Substitutions in a minibinder against a MarR-type protein

A phenylalanine, one helical turn from the nearer of two arginines, marked the binding site on the target, an HTH marR-type domain-containing protein. All structures and binding effects described here were computed, and only experiments could confirm them.

Target sequence: MSVGSATATDLVHQIFDLQRTLRCVVTAHMARVPDVGMAVQGVMRFIGEGETRATHLATRLGVSAPVLSRHISELEELGFVVRRPDPADGRAQLLALTEKGSAKLREFEEQRSVRLRDYLADWSEADALEASQVINKLTESLKDSIRATAAGSITTNQTA

Starting 64-residue binder: SFEEKLEELNRLEDRIMEKGEGTDELERFVRENEESDDDEFSTFFSFFNKPFSYFKIEVYRSQQ

Folding the sequences together gives this model.
Amino acid sequence: MSVGSATATDLVHQIFDLQRTLRCVVTAHMARVPDVGMAVQGVMRFIGEGETRATHLATRLGVSAPVLSRHISELEELGFVVRRPDPADGRAQLLALTEKGSAKLREFEEQRSVRLRDYLADWSEADALEASQVINKLTESLKDSIRATAAGSITTNQTA
Amino acid sequence: SFEEKLEELNRLEDRIMEKGEGTDELERFVRENEESDDDEFSTFFSFFNKPFSYFKIEVYRSQQ
Repeated sequence: MSVGSATATDLVHQIFDLQRTLRCVVTAHMARVPDVGMAVQGVMRFIGEGETRATHLATRLGVSAPVLSRHISELEELGFVVRRPDPADGRAQLLALTEKGSAKLREFEEQRSVRLRDYLADWSEADALEASQVINKLTESLKDSIRATAAGSITTNQTA
Repeated sequence: SFEEKLEELNRLEDRIMEKGEGTDELERFVRENEESDDDEFSTFFSFFNKPFSYFKIEVYRSQQ
């Protein structure tokens, strides 16, 4: 086996500690620099990745349609999101960022980039790229594990 | 409140990480949040936390 038990235990601990630490960093920043909440920023990011139907977005976020509807209403009130007809099906509506919303999202992303660079001030570019590659490899392995668990296929008859 | 729910999540995670206990309580927390109409925390939790909560539950239960 290529990964020993002690190494695997340490990796799990490091993953959990990183996730918890990132949560603490983000929530502390939002307390100091009030703007739209973290939930709403997440909604904006998913819309900004590409125009999407509300039902698809609710599924991706793991929230009910009423919860998403209230977030969308808040974003519409702020001028960040609009609904417009789906060009492929004029009866359906897509969510899209306005120019104001896109600019605000870029502002959030730039602020995160600046803060991360400050945290990593002692890092080289090469170190950052290596970390990015390792994190991606780990992320993909975890996605595979989650899919296998959700499918319910893992526990039966593998030794047969 | 958001802050109160975040503190509860932190407490549940600490118990699991320090003692290996409380996976049932964390799972209940996750289920309650999926059914909650608390828009701010429920969306934040679903987006940023839920996959890791399930991962922690899976890991610590498999060690039993």

The binder's first helix faced target R20 and R23, while its third ran from target H71 to F16. Each step made substitutions in the binder and was compared with the baseline, the best design up to that point.

1. M17L + S46F was expected to be a weaker binder and was dropped. L17 kept target F16 but lost H13. The new phenylalanine lay against target L61 and G62 but could not replace the serine's hydrogen bond to the G62 backbone. Binder E13 also lost its salt bridge to target R20.

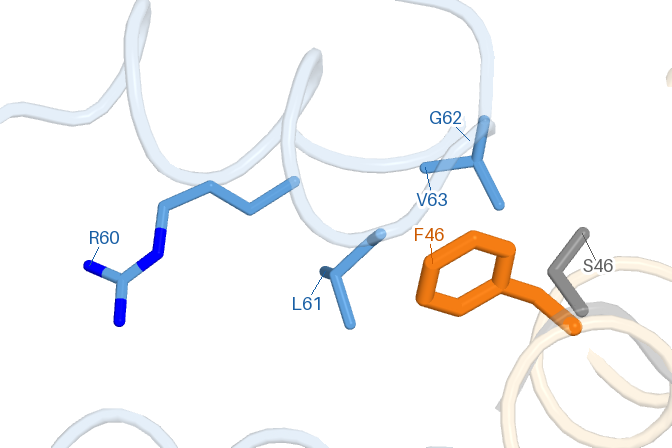
S46F beside target R60, L61, G62 and V63, with the old side chain gray, the new one orange and the target's residues blue. Only one of the repeated predictions is pictured each time, with dashes for its possible hydrogen bonds; some don't hold up in repeat predictions, and the text doesn't count them.

2. E40Q left predicted binding about unchanged and was not kept. Both side chains only grazed the target near G37, A39 and H71, so this charge probably mattered little.

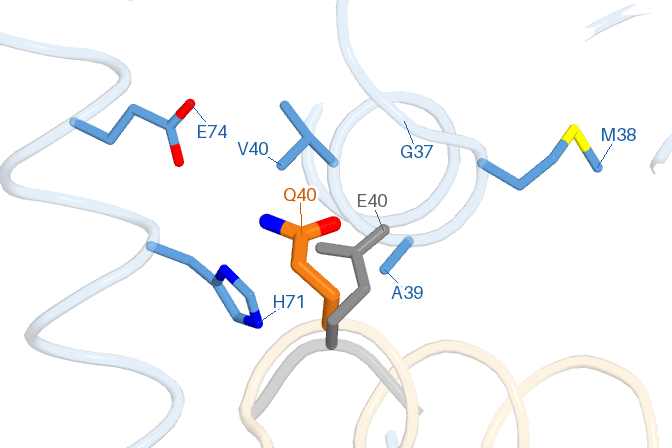
E40Q near target G37, A39, H71 and E74.

3. With F55N + K56M, a weaker binder was expected, and the baseline stood. F55 had rested on target F16 and L142, whereas the small, polar asparagine scarcely reached F16. M56 still touched F16, as the lysine had. Lost hydrophobic cover was a plausible cause, though neither substitution was tested alone.

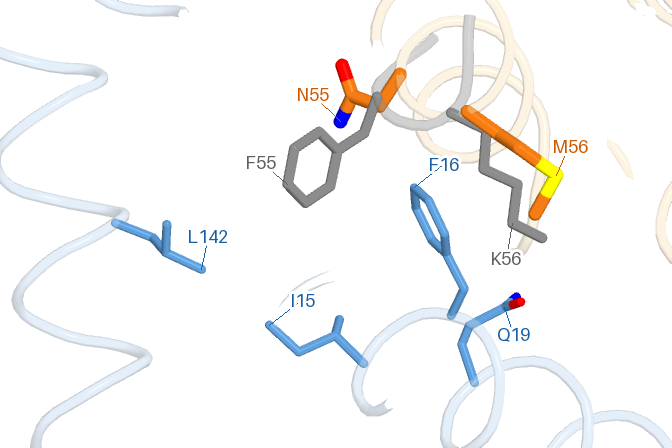
F55N + K56M near target F16 and L142.

4. M17E + F48S gave a design expected to be a stronger binder, and it became the baseline. Position 17 traded contact with target H13 and F16 for a salt bridge to R20. S48 retained the backbone hydrogen bond to target Q19. The added charge pairing may have helped, but its share could not be separated from the serine's.

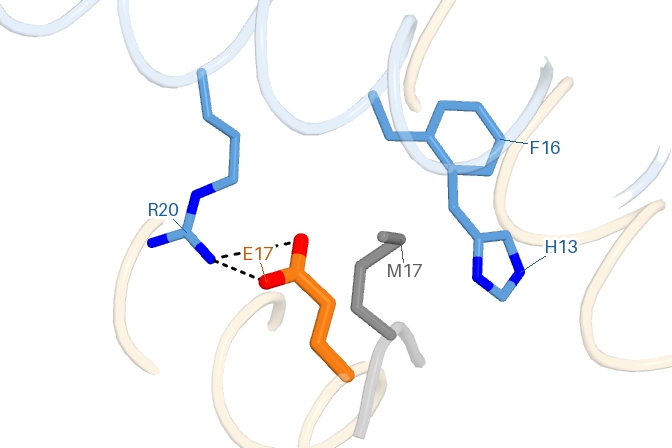
M17E with target H13, F16 and R20.

5. K56F was set aside as a predicted weaker binder. It kept contact with target F16 and removed a positive charge near R20, which looked favorable. However, binder S48 lost its backbone hydrogen bond to target Q19, suggesting that the ring disturbed the helix's fit.

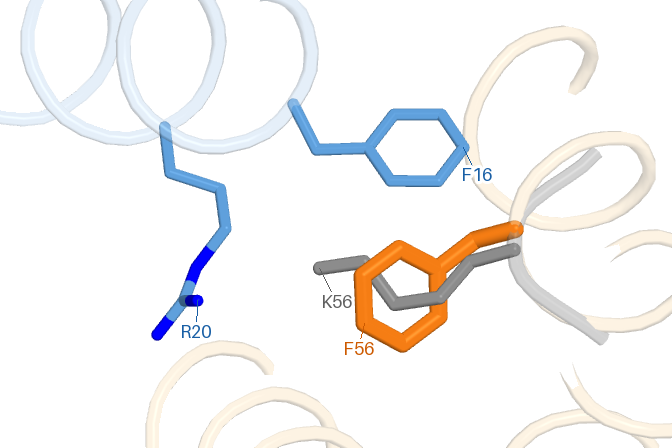
K56F beside target F16 and R20.

6. E13D + N49W + Y60Q was expected to be a far weaker binder and was discarded. Its placement on the target was too uncertain to assign contacts. Previously, E13 had formed salt bridges to target R20 and R23, N49 had hydrogen-bonded to Q19 and R23, and Y60 had made only glancing contact. A shorter acid or a bulky indole could have disrupted this polar network.

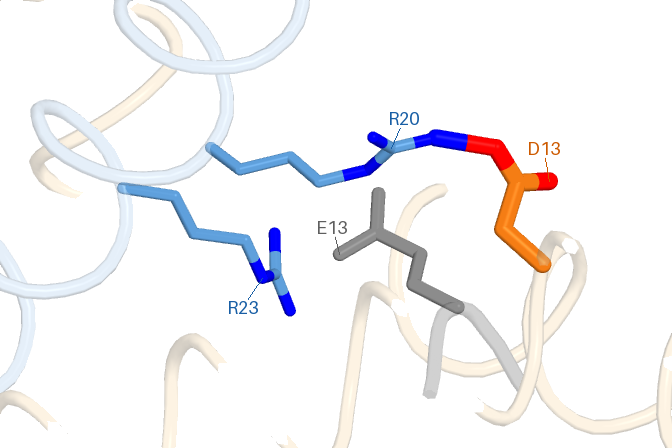
E13D with target R20 and R23.

7. For F52I + V59L, the expectation was a much weaker binder, so neither was retained. I52 still met target Q19, and L59 still met V12 and F16. Elsewhere, binder E13 lost its hold on target R20, and binder F44 left target T27. The altered shapes may have shifted the binder.

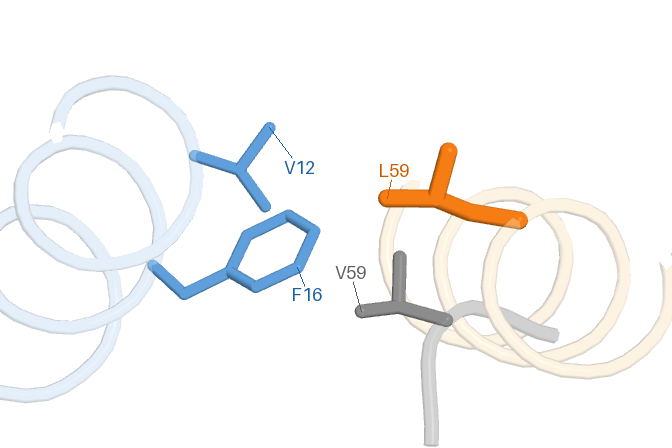
V59L against target V12 and F16.

8. D39A was expected to be a stronger binder and was carried forward. The aspartate had lain against target V67 and R70, forming a salt bridge to the latter. Alanine gave these up, but its backbone hydrogen-bonded to target H71, and binder D37 gained a backbone hydrogen bond to R70. The smaller side chain perhaps let the main chain settle more favorably.

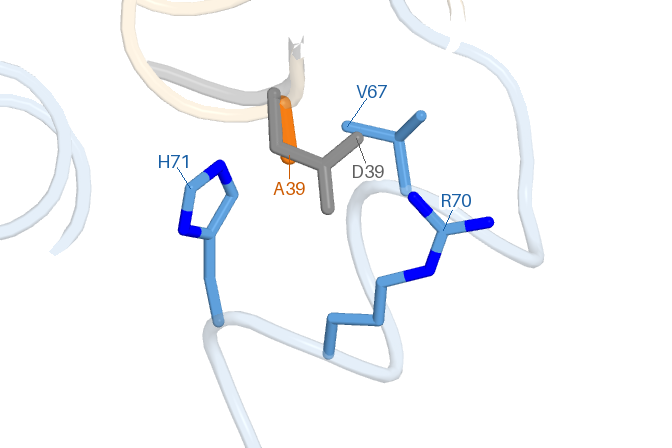
D39A near target V67, R70 and H71.

9. T43S + S46F + V59I yielded a predicted far weaker binder and was abandoned. No reliable bound arrangement emerged. In the baseline, T43 had nestled against target A39, V63 and H71 and hydrogen-bonded to H71, S46 had bonded to the G62 backbone, and V59 had touched V12 and F16. Losing the threonine's methyl and the serine's hydroxyl may have loosened the fit.

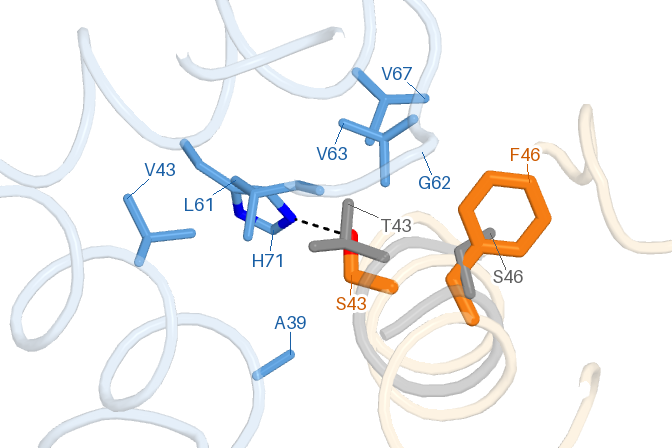
T43S + S46F near target A39, G62, V63 and H71.

10. A much weaker binder was expected from A39R + F44Y + Q63R, and the baseline was unchanged. R39 pressed against target R70, bringing like charges together, and the backbone hydrogen bonds from binder positions 37 and 39 disappeared. Y44 touched target M38 instead of R23 and T27. Position 63 had no lasting target contact in either form.

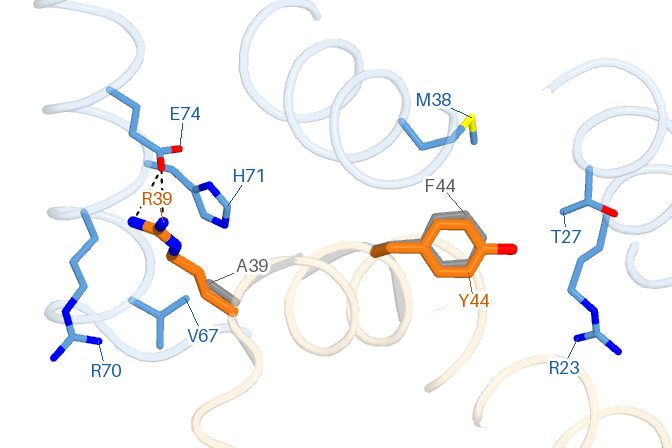
A39R + F44Y with target R23, T27, M38, R70 and H71.

11. N10D + F47I + S48Y was expected to be a stronger binder and replaced the baseline. Where asparagine had hydrogen-bonded to target R23, D10 formed salt bridges to R20 and R23 and a backbone hydrogen bond to R20. I47 kept target G42 and L61 but released A39 and F46. Y48 preserved the bond to target Q19, lay against M38 and hydrogen-bonded to the backbones of M38 and G42. Together, these gains apparently outweighed the losses, which included binder E40's contacts with target residues 37 to 39.

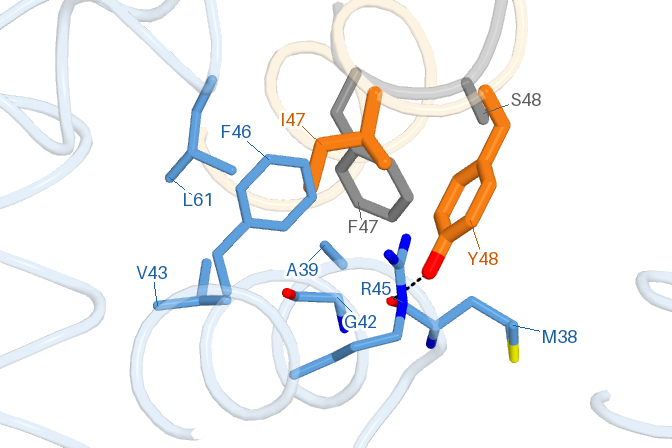
F47I + S48Y among target M38, G42, F46 and L61.

12. E13Y, predicted to be a far weaker binder, was not adopted. The glutamate's salt bridges to target R20 and R23 gave way to marginal tyrosine contacts, and binder L9, D10 and F44 lost contacts too. This suggested that the acid also helped seat its neighbors.

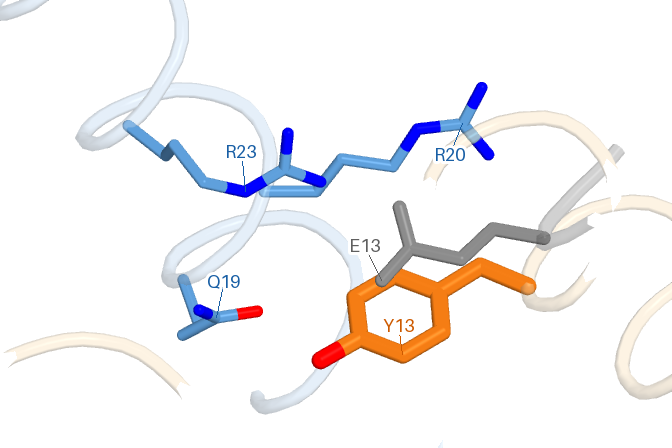
E13Y near target Q19, R20 and R23.

13. F52N was expected to be a much weaker binder and was dropped. The asparagine gained a hydrogen bond to target Q19 but lost the ring's contact with I15. Nonpolar bulk seemed more valuable here than the extra polar bond.

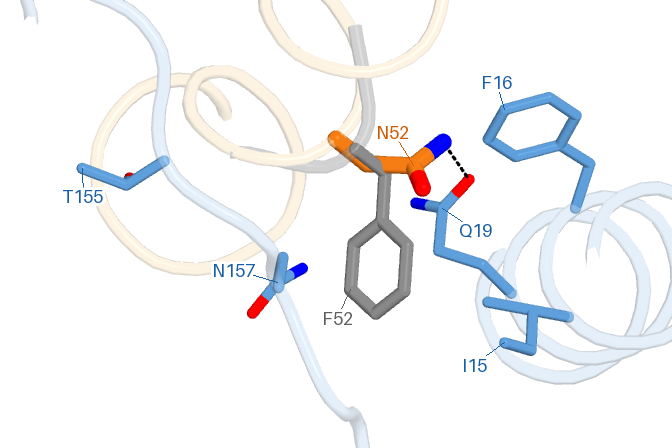
F52N beside target I15, F16 and Q19.

14. With K56V, the design was expected to be a weaker binder, and lysine stayed. Valine touched target F16 and removed the like charge near R20, but binder F55 and V59 came away from F16 as E17 and F52 met it. As in step 5, replacing lysine seemed to unsettle nearby contacts.

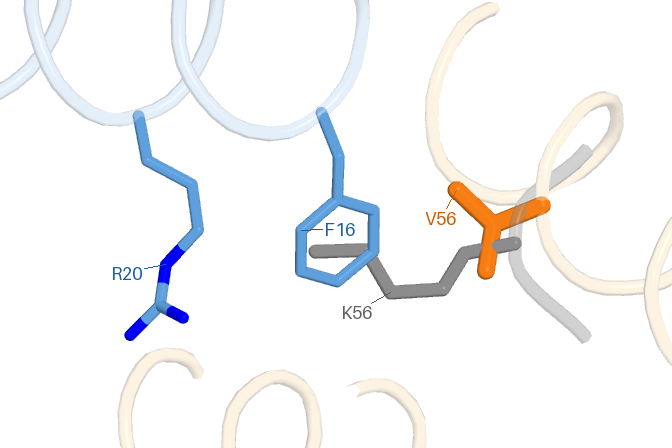
K56V with target F16 and R20.

15. E17P + Y48F produced a predicted far weaker binder and was discarded. Proline lost the salt bridge to target R20 and may have distorted the first helix. F48 still lay on target M38 but, lacking the hydroxyl, no longer bonded to the M38 and G42 backbones. Its own backbone bond to target Q19 also vanished.

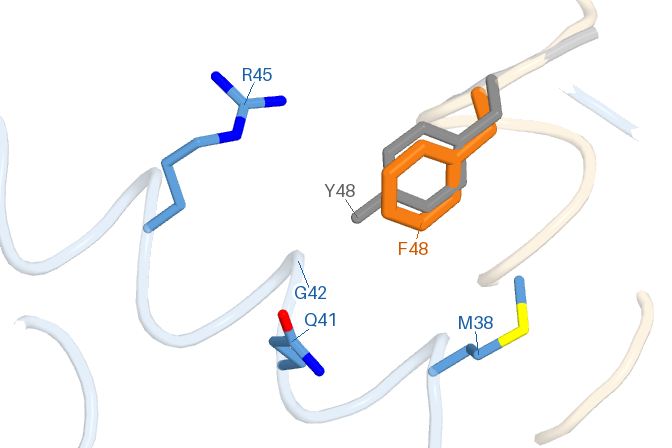
Y48F near target M38, Q41, G42 and R45.

16. Y48P + N49Q was expected to be a much weaker binder and was not kept. Q49 maintained the hydrogen bonds to target Q19 and R23, whereas P48 lost all of the tyrosine's contacts. Proline, which has no backbone amide hydrogen and strains helices, was the likelier cause.

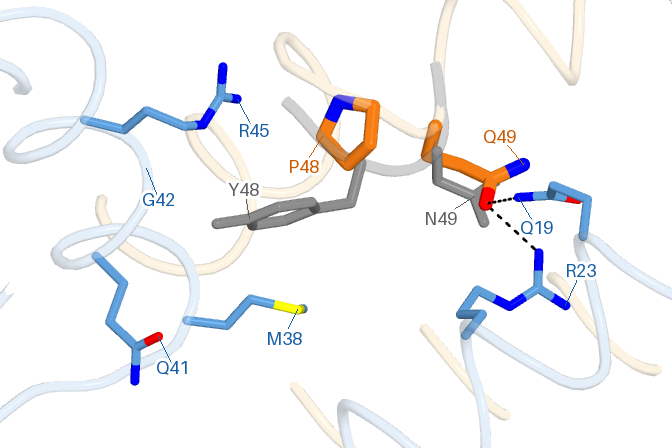
Y48P + N49Q with target Q19, R23, M38 and G42.

17. D14T + D37E + A39T was expected to be neither a stronger nor a weaker binder, and the baseline stood. T14 replaced a salt bridge to target R20 with a hydrogen bond. E37 and T39 preserved the backbone bonds to target R70 and H71, and T39 added contact with V67 and R70. Gains and losses may have offset each other.

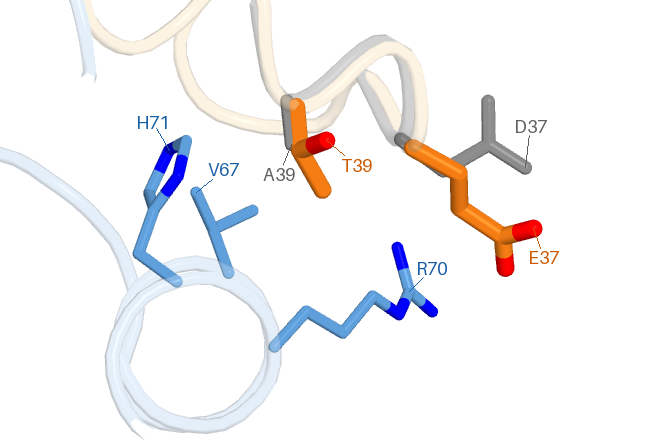
D37E + A39T near target V67, R70 and H71.

The best design came from step 11 and differed from the start by N10D + M17E + D39A + F47I + F48Y. It was expected to be a far stronger binder than the start, and its interface was modelled with confidence.

Final binder: SFEEKLEELDRLEDRIEEKGEGTDELERFVRENEESDDAEFSTFFSIYNKPFSYFKIEVYRSQQ

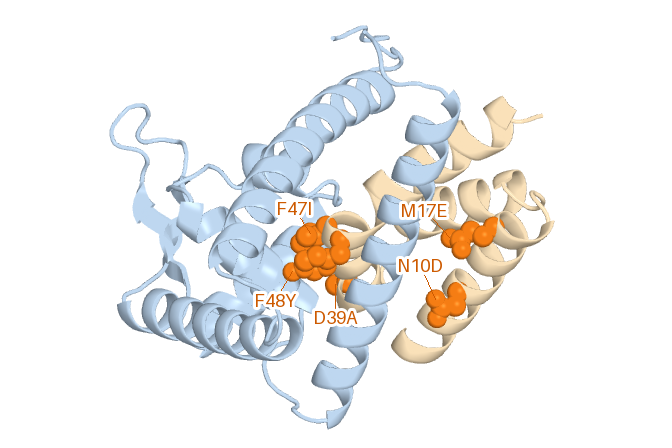
The final complex, with the target pale blue, the binder pale orange and side chains differing from the start as orange spheres.

Against target R20 and R23, the predictions favored acids at binder positions 10, 13, 14 and 17, with the clearest evidence for E13. Along the target's V12, I15 and F16, they favored the nonpolar F52, F55 and V59, along with K56, whose hydrophobic replacements fared worse.

Between target Q19 and H71, the favored design combined shape with hydrogen bonding. Binder Y48 reached the target's M38 and G42 backbones, N49 linked Q19 and R23, S46 bonded to G62, and T43 met H71. Binder F44 and I47 supplied nonpolar contact, and a small, neutral residue suited position 39. The predictions argued against tyrosine at 13 and asparagine at 52. With less certainty, since these came in combinations, they also disfavored proline at 17 or 48, phenylalanine at 46, asparagine at 55 and a positive charge facing target R70.